Target, a DUF559 domain-containing protein from Brachybacterium nesterenkovii: MSHPVEVLCELAGMLGHADLVAAIDSTMSPSFALAGMTAERIRTHAETKGGFRHKRRLLSALADARPGVRSPGETFMRLILREAGFPEPEVAVEVWDPLARKRRYIDAGFREGNVGLEDDGDVHRVTRGAWRADEARRDGLATAGWVLRRMTGGDLPRPDAFLLRVRQAFLERGLDAPAPGDWRGRRLLVGAMDHEFSRRW

Starting binder, a nanobody (VHH): DVQLVESGGGVVQPGGSLRLSCVASGYISSLSFMGWYRQAPGKEREKVAHILKDGNTWYADSAKGRFTISRDESKNTVYLQMNSLRPEDTAAYYCRAIDASLEKSYWGQGTLVTVSS

Predicted structure:
């Protein structure tokens, strides 16, 4: 059985930057079987392994990797925002829901202005119960003062509309945001392949 | 062209209260955001509270439970009621207003709050 960090070392030669960041985020995900994987452990293993091809690429992607990410779409959302000039969001933001009287988690967000970001993956709410639960969650977060902005599947290849919606929320909440000219004409997600299968690790 | 004028600052003992006011004047079409910021000597400016046109409020952790923001739309005025004041609340307090549709942000000149015995 291959050590998970050895798999990342091999993937550094096969994946572009964004996909490699998503792969590293996956190893640090709360739902990954290797709980306790950290950026420090990965870096230590890679550095003590000695020289290997693509070590620089691995360490570069590792610098952009974050714990608590639950899907590649969340990784890509974070990278797009940073490259566009937004501040980096906090991953897995915990918010008290005063209506349900319980903790909720937003994929990513900004506590200063209560701006939440969610990657709306391909998972649909197919039951009435699931639909009502999602509606109750949104109501509770709104009551807690949060505005949510969703990134959908069409936004990955063409993020301008999503970024404009995030920017508008920032301006309304007194946060500094990049101008559209700061991100237009630039490639915001470098080294990601077909996103459909990457969004489902 | 919007001008913001703060008032209500002063010197108060720990545990005391102050009410800050900020009046917006000039050409005002719509202010989506009004808020209070503060800057203590040697520190960066930080947001204390905001209130949106729809009435939603936000408070920094340091202000929650002690400060209350409100606005009077008819007067284009925002207030900050500061109760249970502490020495660490000593700062210059600045008003900010934003017209998000015009993408314009306005700042007041500030009012000084000193909490000391």
């Amino acid at each position: 059985m291959s050590h998970p960090v050895e798999v990342l070392c091999e993937l550094a030669g096969m994946l572009g930057h964004a996909d490699l960041v998503a792969a590293i985020d996956s190893t640090m995900s709360p739902s990954f079987a290797l709980a306790g994987m950290t950026a420090e452990r990965i870096r230590t293993h890679a550095e003590t392994k000695g020289g290997f091809r693509h070590k620089r690429r691995l360490l570069s992607a590792l610098a952009d990797a974050r714990p608590g990410v639950r899907s590649p779409g969340e990784t890509f959302m974070r990278l797009i925002l940073r490259e566009a000039g937004f501040p980096e969001p906090e991953v897995a933001v915990e918010v008290w829901d005063p209506l349900a009287r319980k903790r909720r988690y937003i994929d990513a967000g900004f506590r200063e202005g209560n701006v939440g970001l969610e990657d709306d993956g391909d998972v649909h709410r197919v039951t009435r119960g699931a639909w009502r639960a999602d509606e109750a969650r949104r109501d509770g977060l709104a009551t807690a003062g949060w505005v949510l902005r969703r990134m959908t599947g069409g936004d990955l290849p063409r993020p301008d509309a999503f970024l404009l919606r995030v920017r508008q929320a920032f301006l309304e909440r007194g946060l500094d945001a990049p101008a559209p000219g700061d991100w237009r004409g630039r490639r915001l997600l470098v080294g990601a392949m077909d996103h459909e299968f990457s969004r489902r690790w | 062209d919007v001008q913001l004028v703060e008032s209500g600052g002063g010197v108060v003992q720990p545990g005391g209260s102050l009410r800050l006011s900020c009046v917006a004047s000039g050409y005002i079409s719509s202010l989506s955001f009004m808020g209070w910021y503060r800057q203590a000597p040697g520190k960066e400016r930080e947001k204390v509270a905001h209130i949106l046109k729809d009435g939603n409020t936000w408070y920094a952790d340091s202000a929650k439970g002690r400060f209350t923001i409100s606005r009077d739309e008819s007067k284009n005025t925002v207030y900050l009621q500061m109760n249970s004041l502490r020495p660490e609340d000593t700062a210059a307090y600045y008003c900010r207003a934003i017209d998000a549709s015009l993408e314009k942000s306005y700042w007041g000149q500030g009012t000084l709050v000193t909490v000391s015995s």

Residues are numbered sequentially along each chain, with no antibody scheme. The site on the target joins a helix bearing Arg167, Leu171, Glu172 and Arg173, the following loop with Gly174 and Asp176, and a separate stretch from Arg111 to Asn114. The starting binder lays Phe33, Leu52 and Ala100 against the end of the helix and pairs its Glu103 with target Arg167, while its Tyr37, Lys47, Trp58 and Arg96 hydrogen-bond to the target's backbone.

All structures and binding outcomes here are computed, not measured. Each design is compared with the reference, the best design up to that point.

## Design 1: L52N/R96F

For L52N/R96F, predicted affinity falls far below the reference. The binder's Leu52 in CDR2 normally rests on target Arg173, and its Arg96 in CDR3 hydrogen-bonds to the backbone of target Gly174. Asparagine offers less nonpolar surface and phenylalanine cannot make that bond, so either swap could be responsible. The variant has no reliable pose to inspect.

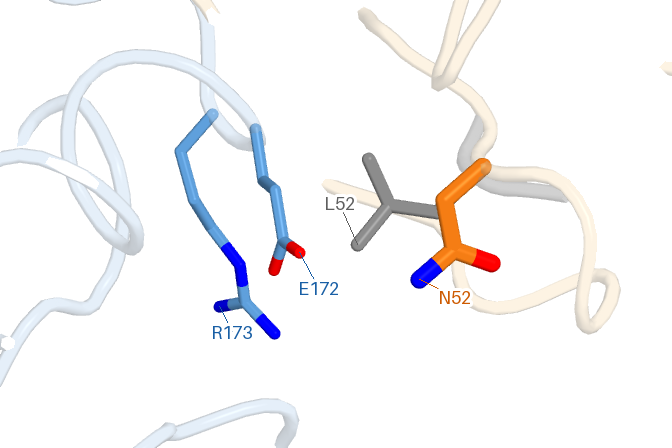
L52N, overlaid on the earlier pose beside target Glu172 and Arg173, with the old side chain gray, the new one orange and target residues blue. These views use one predicted model apiece and draw its polar contacts as dashes; some don't hold up in repeat predictions, and the text doesn't count them.

## Design 2: F33L

Relative to the reference, F33L makes a poorer predicted binder. In CDR1, Phe33 covers target Arg173 and Gly174. Glycine leaves the backbone exposed, so a flat ring may fit there better than branched leucine, although the variant's placement is too uncertain to confirm this.

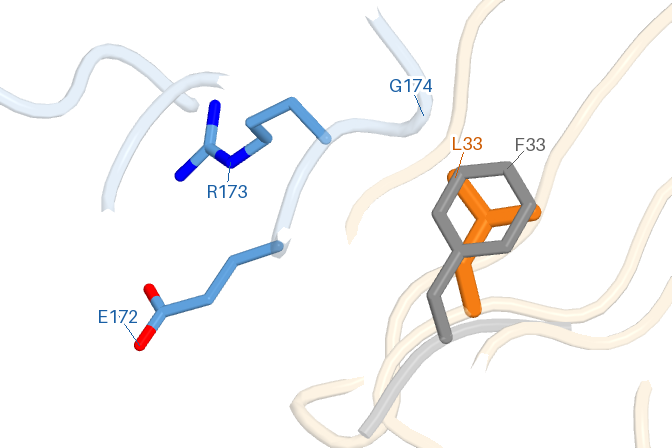
F33L near target Glu172, Arg173 and Gly174.

## Design 3: I98N

Introduce I98N and predicted binding stays about where it is. Ile98 in CDR3 only grazes target Leu171 and Gly174. Asparagine adds a hydrogen bond to the Leu171 backbone, but the binder's Trp58 loses its bond to the backbone of target Glu112. The changes may offset each other, and the starting design remains the reference.

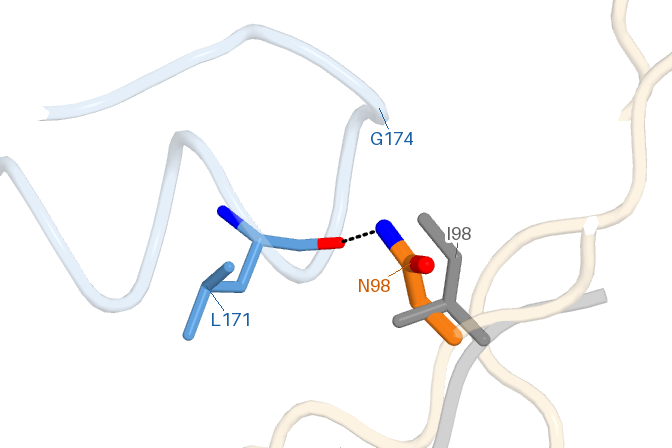
I98N near target Leu171 and Gly174.

## Design 4: F33Y/E103G

The computed verdict on F33Y/E103G is greatly reduced binding. Tyrosine adds a hydroxyl to the ring lying against target Arg173 and Gly174. Glycine removes the CDR3 side chain that forms a salt bridge with target Arg167 and leans on Leu171. With paired swaps and no trustworthy pose, their effects cannot be separated.

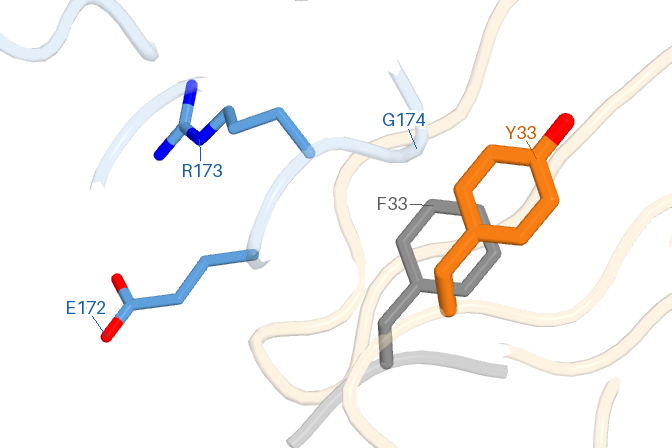
F33Y near target Glu172, Arg173 and Gly174.

## Design 5: I98K

With I98K installed, the nanobody is predicted to be a superior binder. Where isoleucine makes only glancing contact, lysine lies along target Gly174, hydrogen-bonds to its backbone and forms a salt bridge with Asp176. Its reach and charge plausibly explain the gain.

Elsewhere, the binder's His50 settles against target Glu112, Phe33 leaves Arg173, and Trp58 loses its bond to the Glu112 backbone. This design becomes the reference.

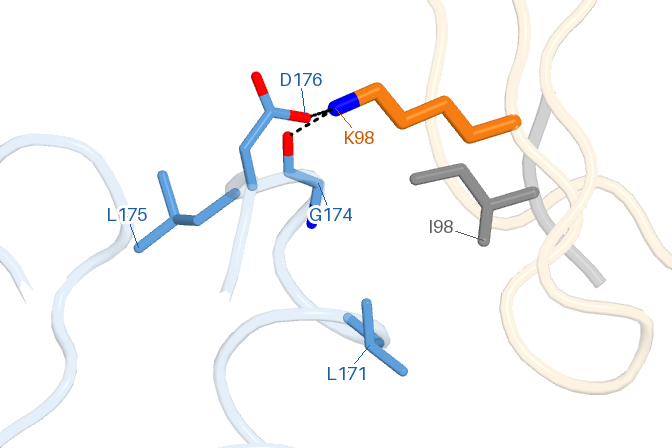
I98K near target Leu171, Gly174, Leu175 and Asp176.

## Design 6: D54R

D54R leaves the nanobody a much weaker binder in the prediction. Asp54 in CDR2 forms a salt bridge with target Arg173. The swap would put two positive charges together, a likely reason for the decline, though no dependable pose emerges.

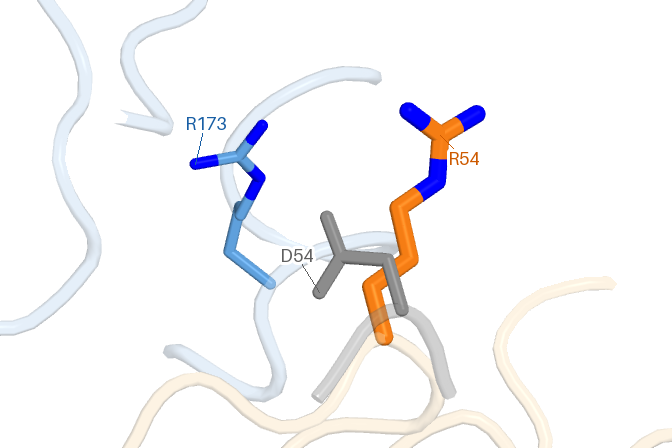
D54R near target Arg173.

## Design 7: E103D

For E103D, predicted affinity drops steeply from the reference. Aspartate keeps the charge but is one methylene shorter, so it may be unable to reach target Arg167 while also resting on Leu171, as glutamate does. The new pose is unresolved, but the result suggests that even a conservative swap can spoil a contact that depends on length.

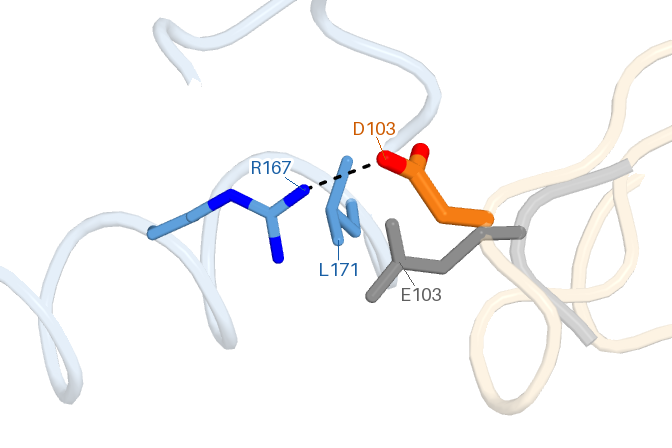
E103D near target Arg167 and Leu171.

## Design 8: W58K/A100F

Against the reference, W58K/A100F makes a far poorer predicted binder. Trp58 in CDR2 lies against target Glu112, and Ala100 in CDR3 sits against Leu171 and Glu172. Lysine gives up a broad ring, while phenylalanine may crowd the helix. The complex cannot be modelled with confidence, and either swap could be the cause.

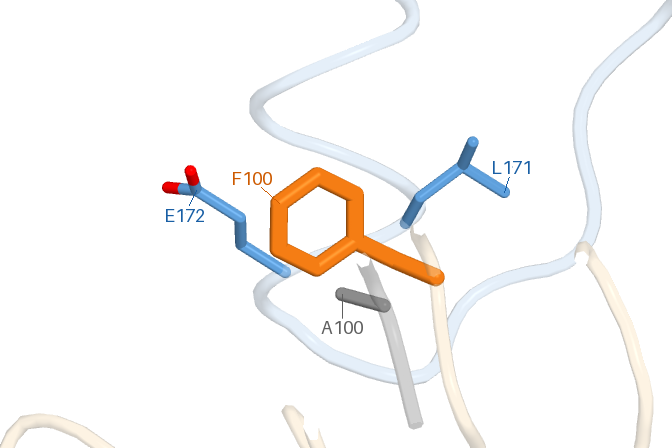
A100F near target Leu171 and Glu172.

## Design 9: F33H/N56F

Introduce F33H/N56F and the prediction is an improvement in binding. Histidine keeps a flat ring against target Gly174. In CDR2, Asn56 only brushes target Asn114, Gly145 and Arg173, whereas phenylalanine spreads across Glu112, Gly113 and Asn114. The binder's Lys98 also gains a hydrogen bond to the backbone of target Leu175.

The added packing is an appealing explanation, but neither swap is tested alone. Both carry forward in the new reference.

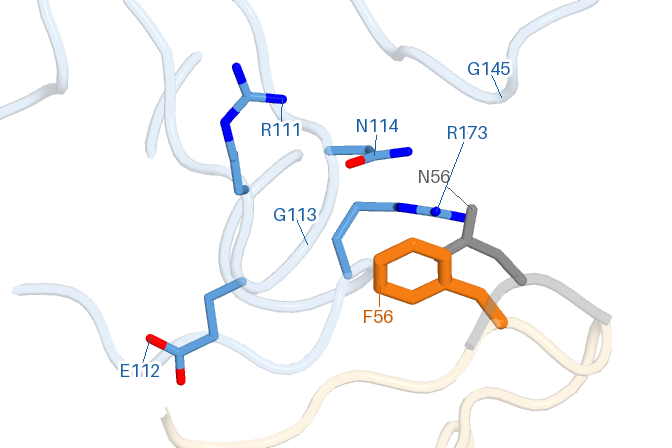
N56F among target Arg111, Glu112, Gly113, Asn114, Gly145 and Arg173.

## Design 10: W58Y/K98I

The verdict on W58Y/K98I is reduced predicted binding. Tyrosine still contacts target Glu112, as tryptophan does. Isoleucine touches Gly174 but gives up lysine's salt bridge to Asp176 and its bond to the Leu175 backbone. That loss agrees with design 5, although the smaller ring at position 58 may contribute too.

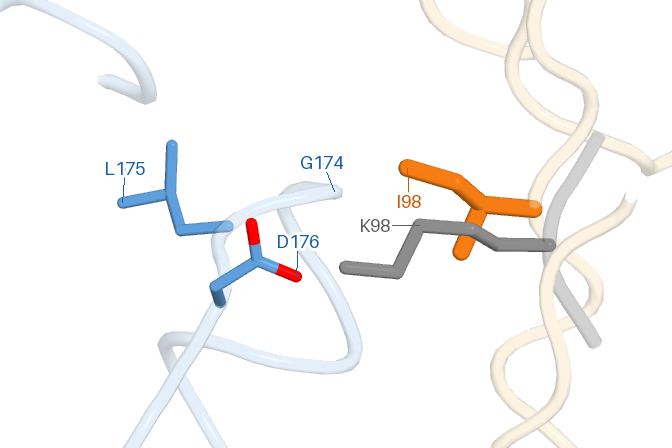
K98I near target Gly174, Leu175 and Asp176.

## Design 11: W58P

With W58P installed, the nanobody is expected to be a greatly inferior binder, and it has no convincing pose. Proline removes the ring that covers target Glu112. It also restricts the binder's backbone and lacks an amide hydrogen, so the damage may involve local folding as well as packing.

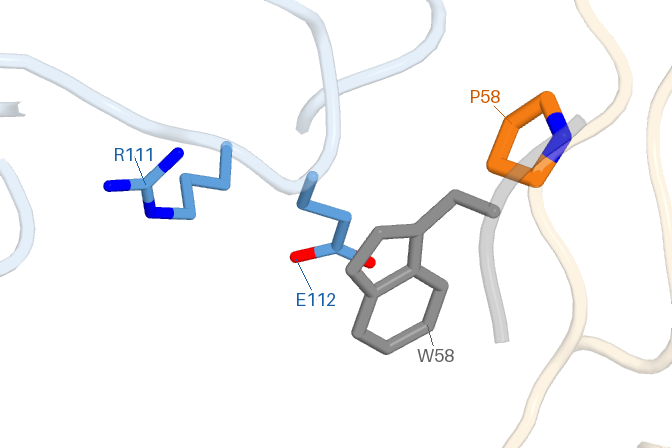
W58P near target Arg111 and Glu112.

## Design 12: K98Y

K98Y leaves the nanobody a stronger predicted binder. Tyrosine trades lysine's polar contacts with target Leu175 and Asp176 for packing against Leu171. Covering that hydrophobic side chain may be worth more than an exposed salt bridge, whose partners must give up water to pair. Both lysine and tyrosine may benefit from reaching farther than isoleucine or asparagine. Tyr98 joins the reference.

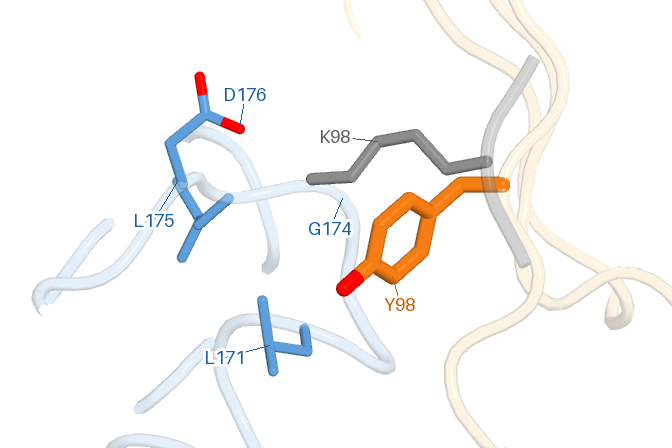
K98Y near target Leu171, Gly174, Leu175 and Asp176.

## Design 13: H50Y/L52E

For H50Y/L52E, computed affinity falls sharply from the reference. His50 in CDR2 touches target Glu112 and Gly174 and hydrogen-bonds to the Glu112 backbone, a position that tyrosine may overfill. Glutamate might seem a natural partner for target Arg173, but it replaces leucine's nonpolar contact and adds charge near the binder's Asp54. No credible pose is available to distinguish these explanations.

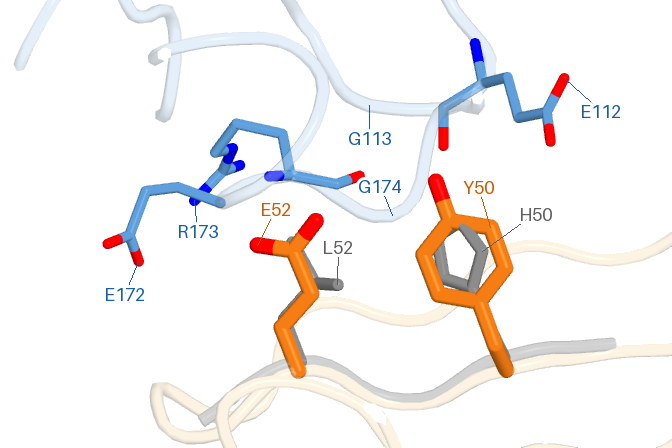
H50Y/L52E, overlaid on the earlier pose near target Glu112, Gly113, Glu172, Arg173 and Gly174.

## Design 14: D54S/Y98P

Compared with the reference, D54S/Y98P makes a much poorer predicted binder. The nanobody adopts a different pose. Ser54 has no consistent target contact in place of the salt bridge to Arg173, and Pro98 meets target Ala179, whereas tyrosine covers Leu171. Losing either anchor, or stiffening CDR3, could account for the shift.

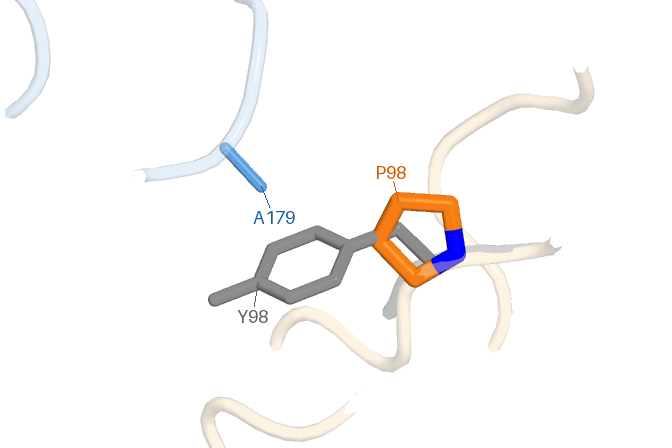
Y98P near target Ala179, with the old binder overlaid on the new pose.

## Design 15: H50F/Y98W

Introduce H50F/Y98W and predicted binding declines heavily. Phenylalanine cannot make histidine's hydrogen bond to the backbone of target Glu112, and tryptophan may be too bulky for tyrosine's place on Leu171. The pose is uncertain and the swaps are combined, so neither can be singled out.

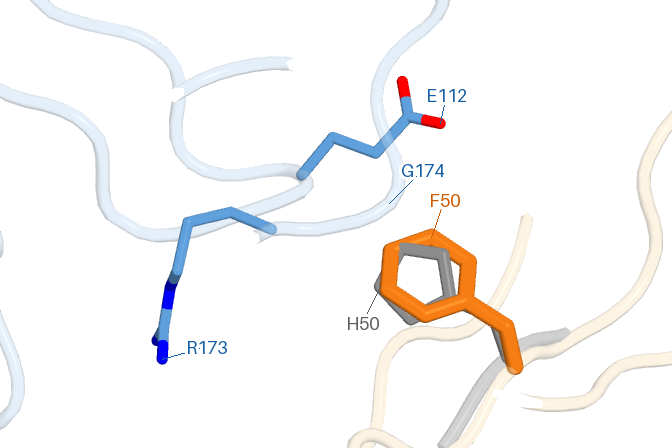
H50F, overlaid on the earlier pose near target Glu112, Arg173 and Gly174.

## The resulting binder

The best is design 12, which carries F33H/N56F/I98Y relative to the start. It is predicted to bind far better than the starting nanobody, with moderate confidence in the modelled interface.

Its sequence: DVQLVESGGGVVQPGGSLRLSCVASGYISSLSHMGWYRQAPGKEREKVAHILKDGFTWYADSAKGRFTISRDESKNTVYLQMNSLRPEDTAAYYCRAYDASLEKSYWGQGTLVTVSS

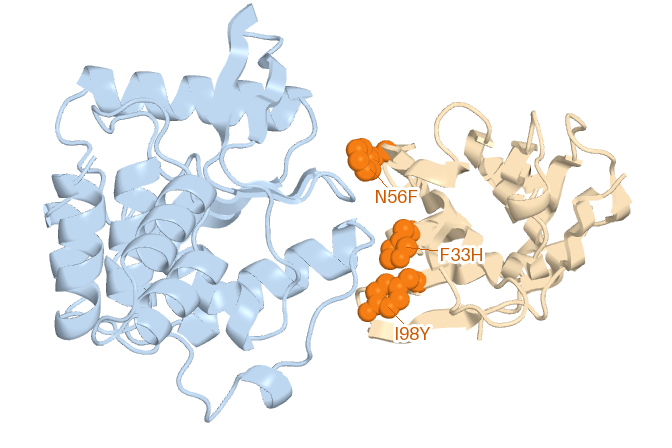
The whole final complex, with the target pale blue, the binder pale orange and side chains that differ from the start as orange spheres.

## What the target wants

The predictions favor acidic partners for the target's helical arginines: binder Asp54 for Arg173, and the full length of Glu103 for Arg167. Around target Leu171, they favor Tyr98 alongside a small Ala100. Lysine at 98 is a lesser alternative that reaches target Asp176.

Flat rings appear to suit the remaining surface. Binder His33 lies on target Gly174, Phe56 covers Glu112 through Asn114, Trp58 rests on Glu112, and His50 adds a hydrogen bond to that residue's backbone. Binder Leu52 supplies nonpolar contact with target Arg173. In the final model, binder Lys47 and Arg96 also pair with target Glu112 and Asp176, respectively.

Single swaps argue against a positive charge at binder position 54, a shorter acid at 103, leucine at 33 and proline at 58. Larger rings at 50 or 100, polar residues at 52, phenylalanine at 96, and tryptophan or proline at 98 also warrant caution, though their poor predictions come only from paired swaps.